The site on the chemotaxis protein CheW from Sphingorhabdus soli posed a mixed chemical problem. Its strands presented valines, leucines and other nonpolar side chains among acidic and basic ones, so an antibody Fv had to cover greasy surface while accommodating charges of both signs. All structures and binding effects described here were computed, and none was tested at the bench.

The target sequence: MERLYLIAQLAGTRVALRSSDVDSVVIVRNVTPVPQTQPHLVGLFALRSRVMTLIDARVVVGADTAAHGADGDKAIVVKVGGHAYGIIADAVEDACFLDGEELPIRGKLSPGWRAIAEAMIEHAGETVLVVNPERLVNPPLAHAA

The starting Fv, numbered sequentially along each chain: VH: QVQLVQSGGGVVQPGRSLKLSCLASGYSITEYDMNWVKQRPGRGLEWIGRIDADDGDTHYNQDFKDRFTISRDKSKNTLYLQMNSLRPEDTAVYYCARSNFIPLLDWGQGTLVTVSS VL: DIQMTQSPSTLSASVGDRVTITCKASENMFNLLSWYQQKPGKAPKLLIYGASTLHTGVPSRFSGSGSGTDFTLTISSLQPDDFATYYCGQHLDGLFTFGQGTKVEVK

Modelled complex:
């Protein structure tokens, strides 16, 4: 049976997010920086009177890059614990139904990717990671620290 | 087996209020977004807004935000549209529809609202 | 808000014709676009989602293509059941926006 996925690039890696985990895709504008917060938090973004916390997936997975928060970036909006978060994406590629089963992860992943990935699925002849946005928002801090 | 059955339409005078209903069956509305769409006679489709029926979070087309309110009753599996201060240009067929992120998957049969003096 | 512009507004065609309808977005939408069919007096119904994927039960003569800002709905050989109004719709920034519609009429 087909399930809807959003295919995106996070921290340079193509991933899939289940549609049930995604609220919307937005274009980030007018980010308010928040100093001295957890390393993966970029800032605040307000869209039509709604405020969301922006997450830099590169920090979560251990990639070495300054927080990405410039206007014009895409963010994938997810809700975790009743709160909205925007996961900044390098690219948003497709929203598509995939008919394959989610498979156990096989092969080596860095500790950061292993912490957020739950499965693999076939897309366009390639295997992509299925990631859990809750783990992106609430990463295992002992792992990142 | 998903069905969206609408009710609550009719003829009303300008300045009055009306509440439309959309009863869902075959699924729980808490599992999807629920939407309202307006279509004036002989005109195109106009999205009014959506609600996440689980937590009540709403998103509106700016043109409707001031006078129209989307709500739901989880226990009755029912979506509502409250329309206030009605005007002649609100004369339209109103559709409810459920969505799964991108597409409007299933649509109700439509409810006609006529605003005239 | 993102604006969606359909072309043409009205199209006259005969059974068997190849019909092409375009939809242009004011901003990059990736493939976050759907196509809907509406017959007079009836609710719209979903034809295509994700720009190019046919919804269950939609005849294979319908196809969709495009990404970004330019999208196309094609009916390869028009049938009598296909005379209707067609709408594109997008869902970026948490808002849904429709094109103005394309009416396909009997020539």
């Amino acid at each position: 049976m087909e399930r809807l996925y959003l295919i995106a690039q996070l921290a340079g890696t193509r991933v899939a997010l289940r549609s049930s985990d995604v609220d919307s895709v937005v274009i980030v504008r007018n980010v308010t920086p928040v100093p001295q917060t957890q390393p993966h938090l970029v800032g605040l973004f307000a869209l039509r009177s709604r405020v969301m916390t922006l997450i830099d997936a590169r920090v979560v997975v251990g990639a070495d890059t300054a927080a990405h928060g410039a206007d014009g970036d895409k963010a994938i909006v997810v809700k975790v614990g009743g709160h909205a978060y925007g996961i900044i994406a390098d690219a948003v590629e497709d929203a598509c139904f995939l008919d394959g089963e989610e498979l156990p992860i096989r092969g080596k992943l860095s500790p950061g990717w292993r912490a957020i990935a739950e499965a693999m699925i076939e897309h366009a002849g390639e295997t992509v990671l299925v990631v859990n946005p809750e783990r992106l928002v609430n990463p295992p801090l002992a792992h990142a620290a | 087996q998903v069905q969206l059955v609408q009710s609550g339409g009719g003829v009303v005078q300008p300045g009055r209020s009306l509440k439309l209903s959309c009863l869902a069956s075959g699924y729980s509305i808490t599992e999807y977004d629920m939407n309202w769409v307006k279509q004036r006679p002989g005109r195109g489709l106009e999205w009014i807004g959506r609600i996440d029926a689980d937590d009540g979070d709403t998103h509106y087309n700016q043109d409707f935000k001031d006078r129209f309110t989307i709500s739901r009753d989880k226990s009755k599996n029912t979506l509502y549209l409250q329309m206030n201060s009605l005007r002649p240009e609100d004369t339209a067929v109103y559709y409810c529809a459920r969505s799964n992120f991108i597409p409007l998957l299933d649509w109700g049969q439509g409810t006609l609202v006529t605003v005239s003096s | 808000d993102i604006q969606m512009t359909q072309s043409p507004s009205t199209l006259s065609a005969s059974v068997g014709d190849r019909v092409t309808i375009t939809c242009k977005a004011s901003e990059n939408m990736f493939n976050l676009l759907s196509w809907y069919q509406q017959k007079p007096g009836k609710a719209p119904k979903l034809l295509i989602y994700g720009a190019s994927t046919l919804h269950t039960g939609v005849p294979s003569r319908f196809s969709g293509s495009g990404s970004g800002t330019d999208f196309t709905l094609t009916i390869s050989s028009l049938q009598p059941d296909d005379f209707a109004t067609y709408y594109c719709g997008q869902h970026l920034d948490g808002l849904f926006t429709f094109g103005q519609g394309t009416k396909v009429e009997v020539k």

The first design combined heavy-chain D57→N and light-chain G50→H. D57 had formed a salt bridge with target R50, while G50 had only grazed target A95. Judged against the parent, here the starting Fv, the predicted hold on the target was far looser. No reliable pose emerged. Losing the charge pair could have been responsible, as could crowding where glycine had left room.

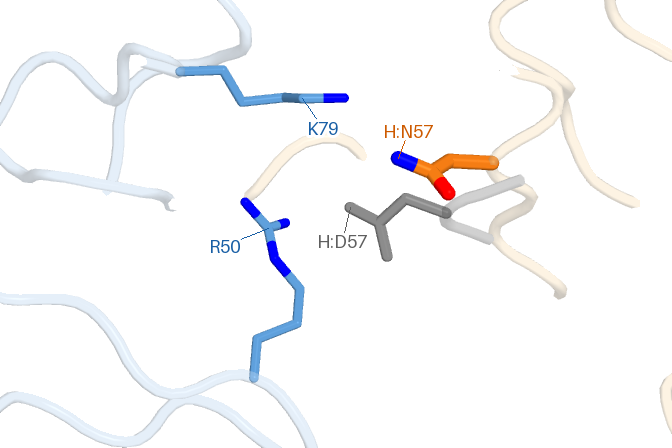
Heavy-chain D57→N near target R50 and K79, with the old side chain gray, the new one orange and target residues blue, as in all close-ups. These views use one predicted model apiece and draw its polar contacts as dashes; a bond that most other predictions lack is treated as absent in the text.

Next came light-chain Y49→S and L92→Y. Framework residue Y49 had rested on target F97, and L92, in CDR-L3, on target V25. The mutant's modelled binding was diminished. Its placement was too uncertain to read contacts, but serine may have uncovered F97, or tyrosine may have fitted poorly at V25.

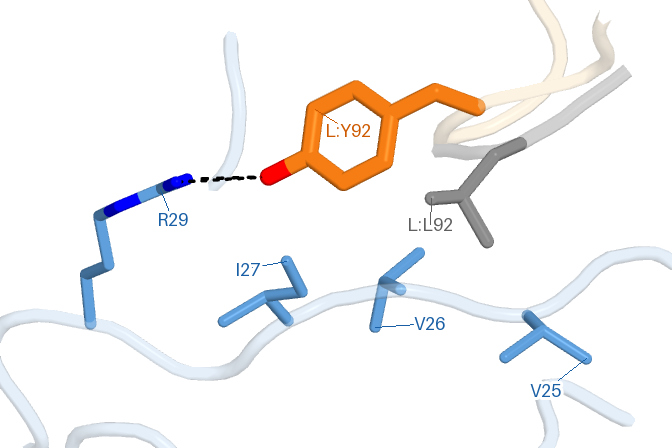
Light-chain L92→Y with target V25, V26, I27 and R29.

Heavy-chain H59→E and N100→M replaced a histidine lying against target R50 and an asparagine hydrogen-bonded to target S19. The prediction was that this variant may well bind less tightly than the parent. It found no dependable pose. Methionine could not have replicated the asparagine's hydrogen bond, and glutamate added charge to an already acidic CDR-H2; either might have mattered.

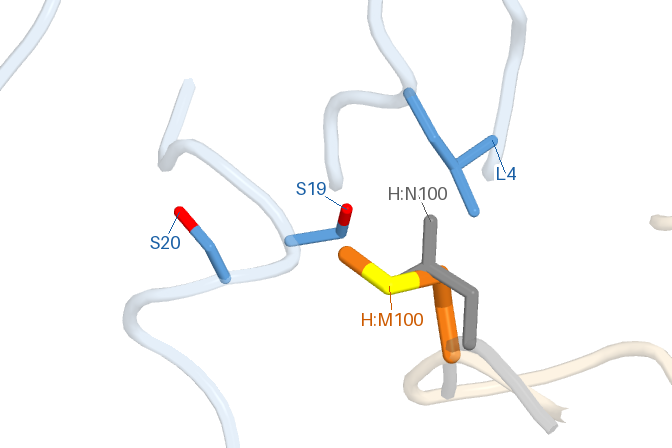
Heavy-chain N100→M with target L4, S19 and S20.

Light-chain F30→L was paired with D93→Y. F30 had leaned on target K74, while D93 had salt-bridged target R29 and hydrogen-bonded with target V25, I27 and R48, pairing backbone to backbone at V25. Relative to the parent, the computed interaction became far stronger, and this design became the new parent. Y93 kept the V25 and I27 bonds, gave up those to R29 and R48, and packed on target V26 and L47. L30 reached I27 as well as K74. Covering more nonpolar surface probably outweighed the lost salt bridge, though the two mutations could not be credited separately.

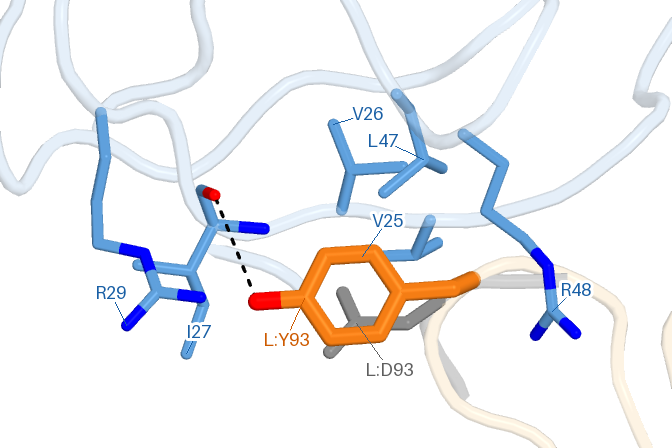
Light-chain D93→Y with target V25, V26, I27, R29, L47 and R48.

Heavy-chain I102→V and light-chain T53→H followed. I102, in CDR-H3, had packed against target L4, A95 and F97, whereas T53 had scarcely reached target D94. The predicted hold was neither firmer nor looser than the parent's, and neither mutation was kept. The shorter valine only brushed A95, while H53 hydrogen-bonded to D94 and lay against D94 and C96. A loss and a gain may have cancelled.

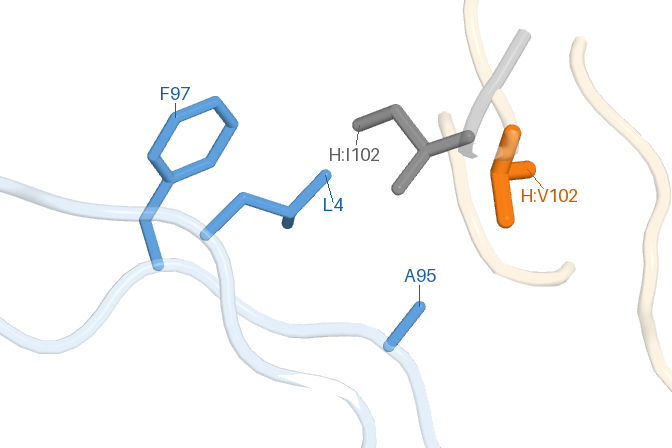
Heavy-chain I102→V with target L4, A95 and F97.

Another design carried heavy-chain P103→S, at a position without steady target contact, and light-chain L95→E, where leucine had packed on target R48. Modelled binding was preserved, so the parent stayed. E95 retained the packing and added a salt bridge to R48. S103 made no lasting contact, but heavy-chain F101 shifted from target S24 and V25 toward L4 and S19. Removing the proline may have rearranged CDR-H3 enough to offset the new charge pair.

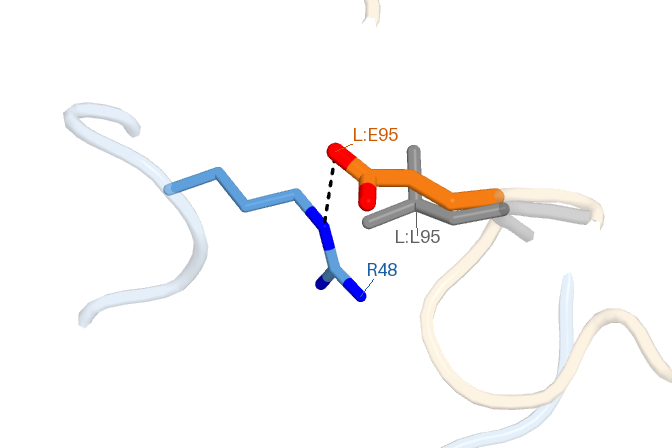
Light-chain L95→E with target R48.

Light-chain L92→Y returned, now with G94→K. L92 had been packing on target V25, V26 and I27, and G94 had skimmed S24 and V25. This variant was expected to bind less tightly than the parent. Y92 moved off V25, packing on V26 and L47 and hydrogen-bonding with I27 and R48. K94 salt-bridged target D23, but heavy-chain R50 lost its own bridge to D23, and light-chain L32 left V25. The new contacts seemed to displace existing ones rather than add to them.

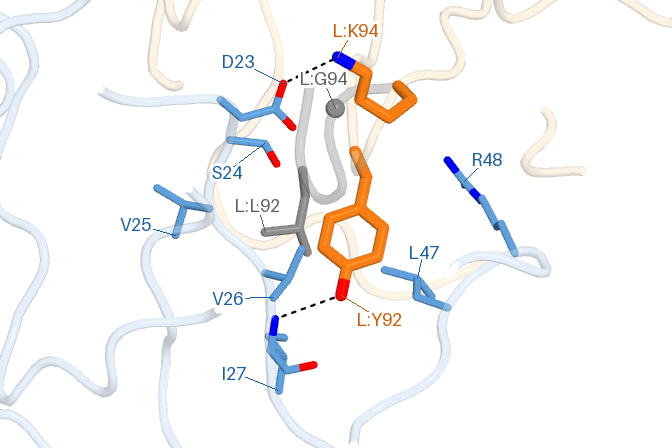
Light-chain L92→Y and G94→K with target D23 through I27, L47 and R48.

Heavy-chain F101→R was combined with light-chain L30→A. F101 had nestled among target L6, V22, S24, V25 and A95, and L30 had covered I27 and K74. Relative to the parent, the predicted interaction was far weaker. The model could not settle on a pose. Plausibly, arginine brought a charge into largely nonpolar surroundings while alanine was too short to cover I27.

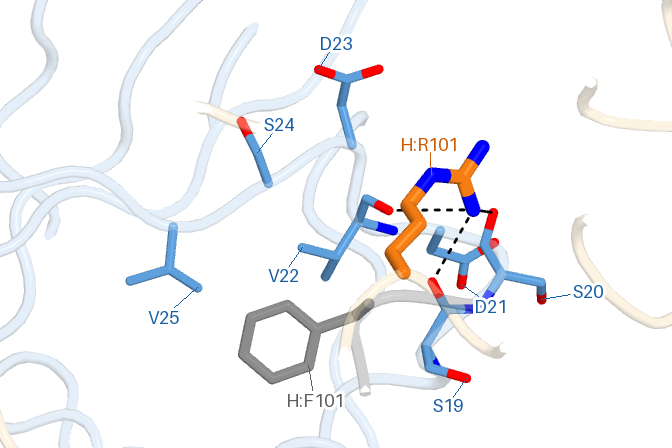
Heavy-chain F101→R with target S19 through V25.

Heavy-chain I102→V was then tried with light-chain L32→H. The isoleucine had contacted target L4, A95 and F97, and the leucine target V25. Judged against the parent, the computed hold was looser. V102 kept L4 and A95 but missed F97, H32 still touched V25, and light-chain L92 slipped off V26. Histidine was perhaps too polar a partner for valine, and this time nothing obvious compensated for shortening I102.

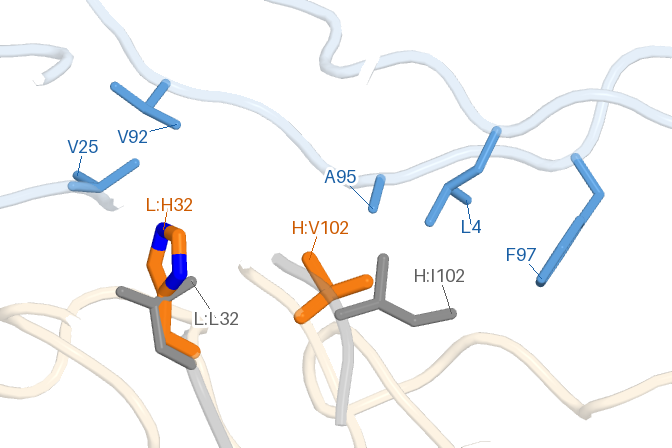
Heavy-chain I102→V and light-chain L32→H with target L4, V25, V92, A95 and F97.

Heavy-chain L105→A and light-chain Y93→K altered a leucine resting on target F97 and the tyrosine that packed on V26 and L47 while bonding to the V25 and I27 backbone. The mutant's predicted binding was greatly diminished. No trustworthy pose remained. Both mutations removed nonpolar bulk, and the lysine may also have been repelled by nearby target R29.

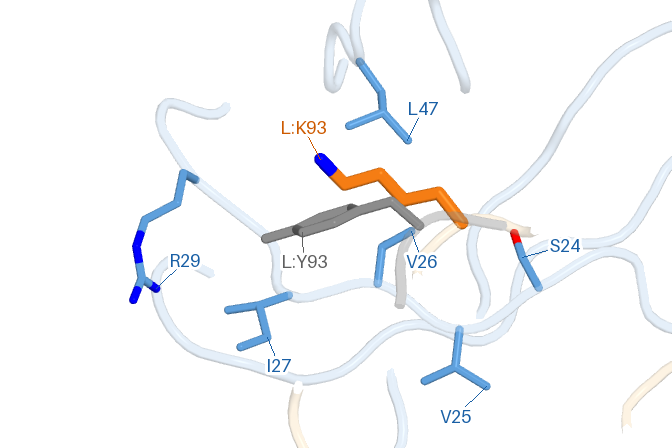
Light-chain Y93→K with target S24 through I27, R29 and L47.

Light-chain L95→E reappeared alongside heavy-chain D54→K. L95 had lain against target R48, and D54, in CDR-H2, had lacked any steady contact. By the calculation, this variant may well bind more tightly than the parent, which it replaced. E95 again packed on and salt-bridged R48, K54 just reached target S20, and heavy-chain N100 gained a hydrogen bond to the S19 backbone. The charge pair was an appealing explanation, but it had brought no net gain beside P103→S, so K54 or the intact proline may also have mattered.

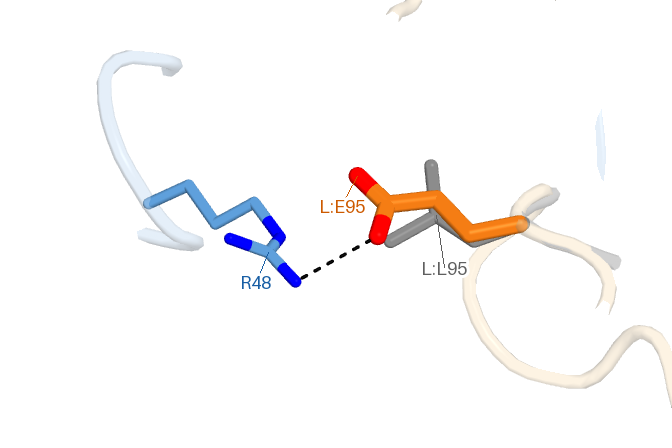
Light-chain L95→E with target R48.

Heavy-chain I102→D came with light-chain L32→I. In the new parent, I102 had packed on target L4 and A95, and L32 on V25. Relative to that parent, the modelled interaction was weaker. D102 barely reached A95, I32 had no stable contact, and the heavy-chain N100 bond to the S19 backbone disappeared. A carboxylate probably suited this nonpolar patch poorly, and isoleucine's earlier branching apparently could not reproduce leucine's reach.

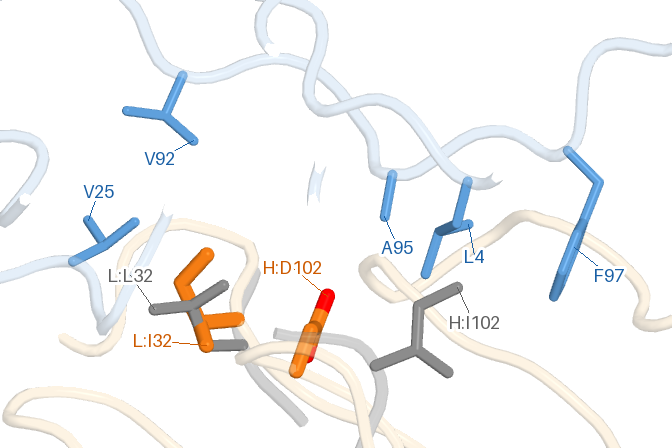
Heavy-chain I102→D and light-chain L32→I with target L4, V25, V92, A95 and F97.

Heavy-chain D52→N and F101→S changed an aspartate salt-bridged to target K79 and the ring contacting target L4, Y5, L6, S19, V22 and A95. The predicted hold was looser than the parent's. N52 hardly touched K79, and S101 retained only V22. Either the neutralized charge or the vacated space could have accounted for the decline.

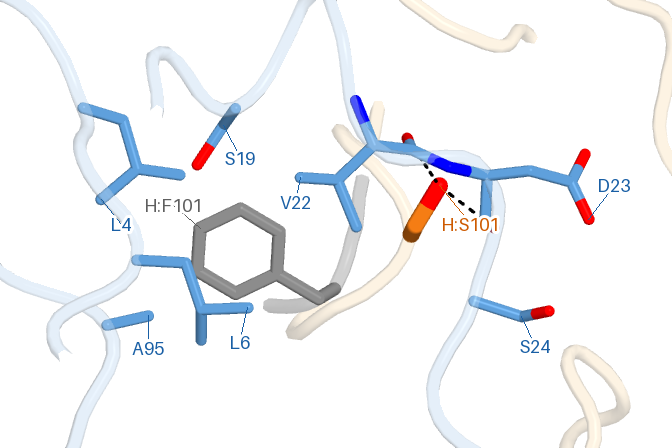
Heavy-chain F101→S with target L4, L6, S19, V22, D23, S24 and A95.

Light-chain N31→I was joined with T53→H. N31 had hydrogen-bonded to the backbone of target E93, and T53 had grazed D94. The mutant's computed binding was enhanced, and it became the parent. I31 traded the hydrogen bond for packing on D94, while H53 again bonded to D94 and packed on D94 and C96. Light-chain L30 and Y49 gained target V92 and C96, respectively, although CDR-H3 shed some contacts. Broader coverage of this strand likely helped, and would fit the idea that H53 had earlier offset I102→V.

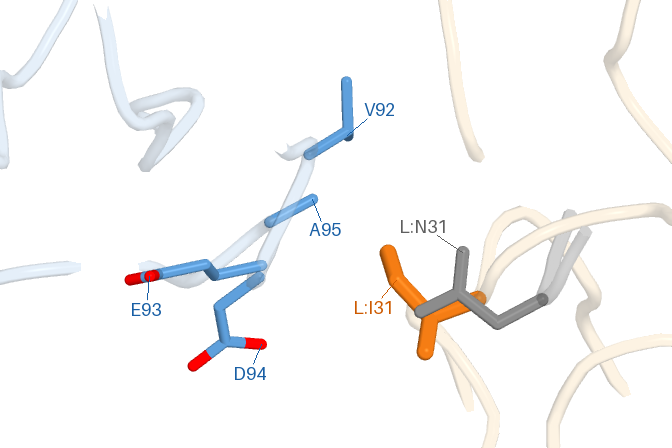
Light-chain N31→I with target V92, E93, D94 and A95.

Heavy-chain S28→D and light-chain H55→Q both altered residues with no consistent target contact. This variant was expected to bind about as tightly as the parent and was not kept. D28 stayed clear of the target, and Q55 only skimmed F97. Light-chain E27 and Y93 picked up polar contacts with target R29, without evident benefit. Both mutated positions were probably too peripheral to matter much.

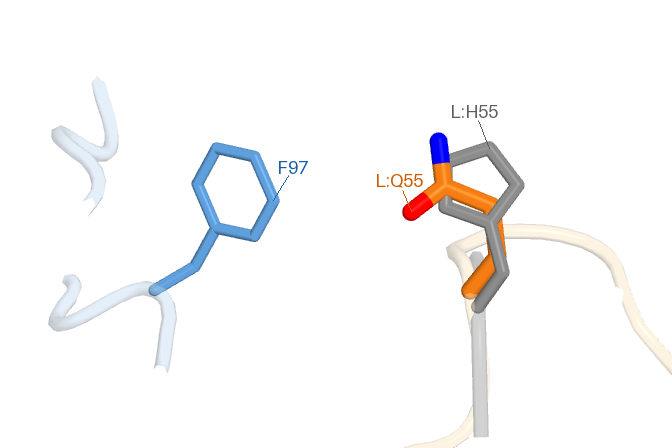
Light-chain H55→Q with target F97.

The best design overall carried heavy-chain D54→K and light-chain F30→L, N31→I, T53→H, D93→Y and L95→E. It was predicted to bind far better than the starting Fv, with a confidently modelled interface.

Its sequence: VH: QVQLVQSGGGVVQPGRSLKLSCLASGYSITEYDMNWVKQRPGRGLEWIGRIDAKDGDTHYNQDFKDRFTISRDKSKNTLYLQMNSLRPEDTAVYYCARSNFIPLLDWGQGTLVTVSS VL: DIQMTQSPSTLSASVGDRVTITCKASENMLILLSWYQQKPGKAPKLLIYGASHLHTGVPSRFSGSGSGTDFTLTISSLQPDDFATYYCGQHLYGEFTFGQGTKVEVK

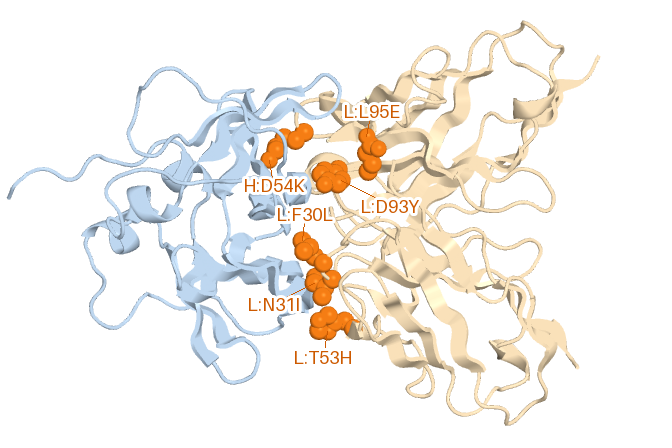
The final complex, with the target pale blue, the binder pale orange and side chains that differ from the start as orange spheres.

Because mutations came in pairs, single-position preferences remained inferences. The predictions favored nonpolar coverage of the target's V25–I27 strand, with leucines at light-chain 30, 32 and 92 and a tyrosine at 93 that paired with the backbone and reached L47. They also favored an aromatic ring at heavy-chain 101 against target L6 and V22, and substantial hydrophobic residues at heavy-chain 102 and 105 and light-chain 49 against target A95 and F97. Light-chain I31 and H53 suited the stretch around target D94.

Around that core, the models favored matched polar partners: heavy-chain D52, D55 and D57 for target K79 and R50, heavy-chain R50 for target D23, heavy-chain N100 for target S19, and light-chain E95 for target R48. They argued against shrinking or charging the hydrophobic anchors, neutralizing the paired CDR-H2 aspartates, placing tyrosine at light-chain 92, or adding a charge that competed for an already partnered target residue.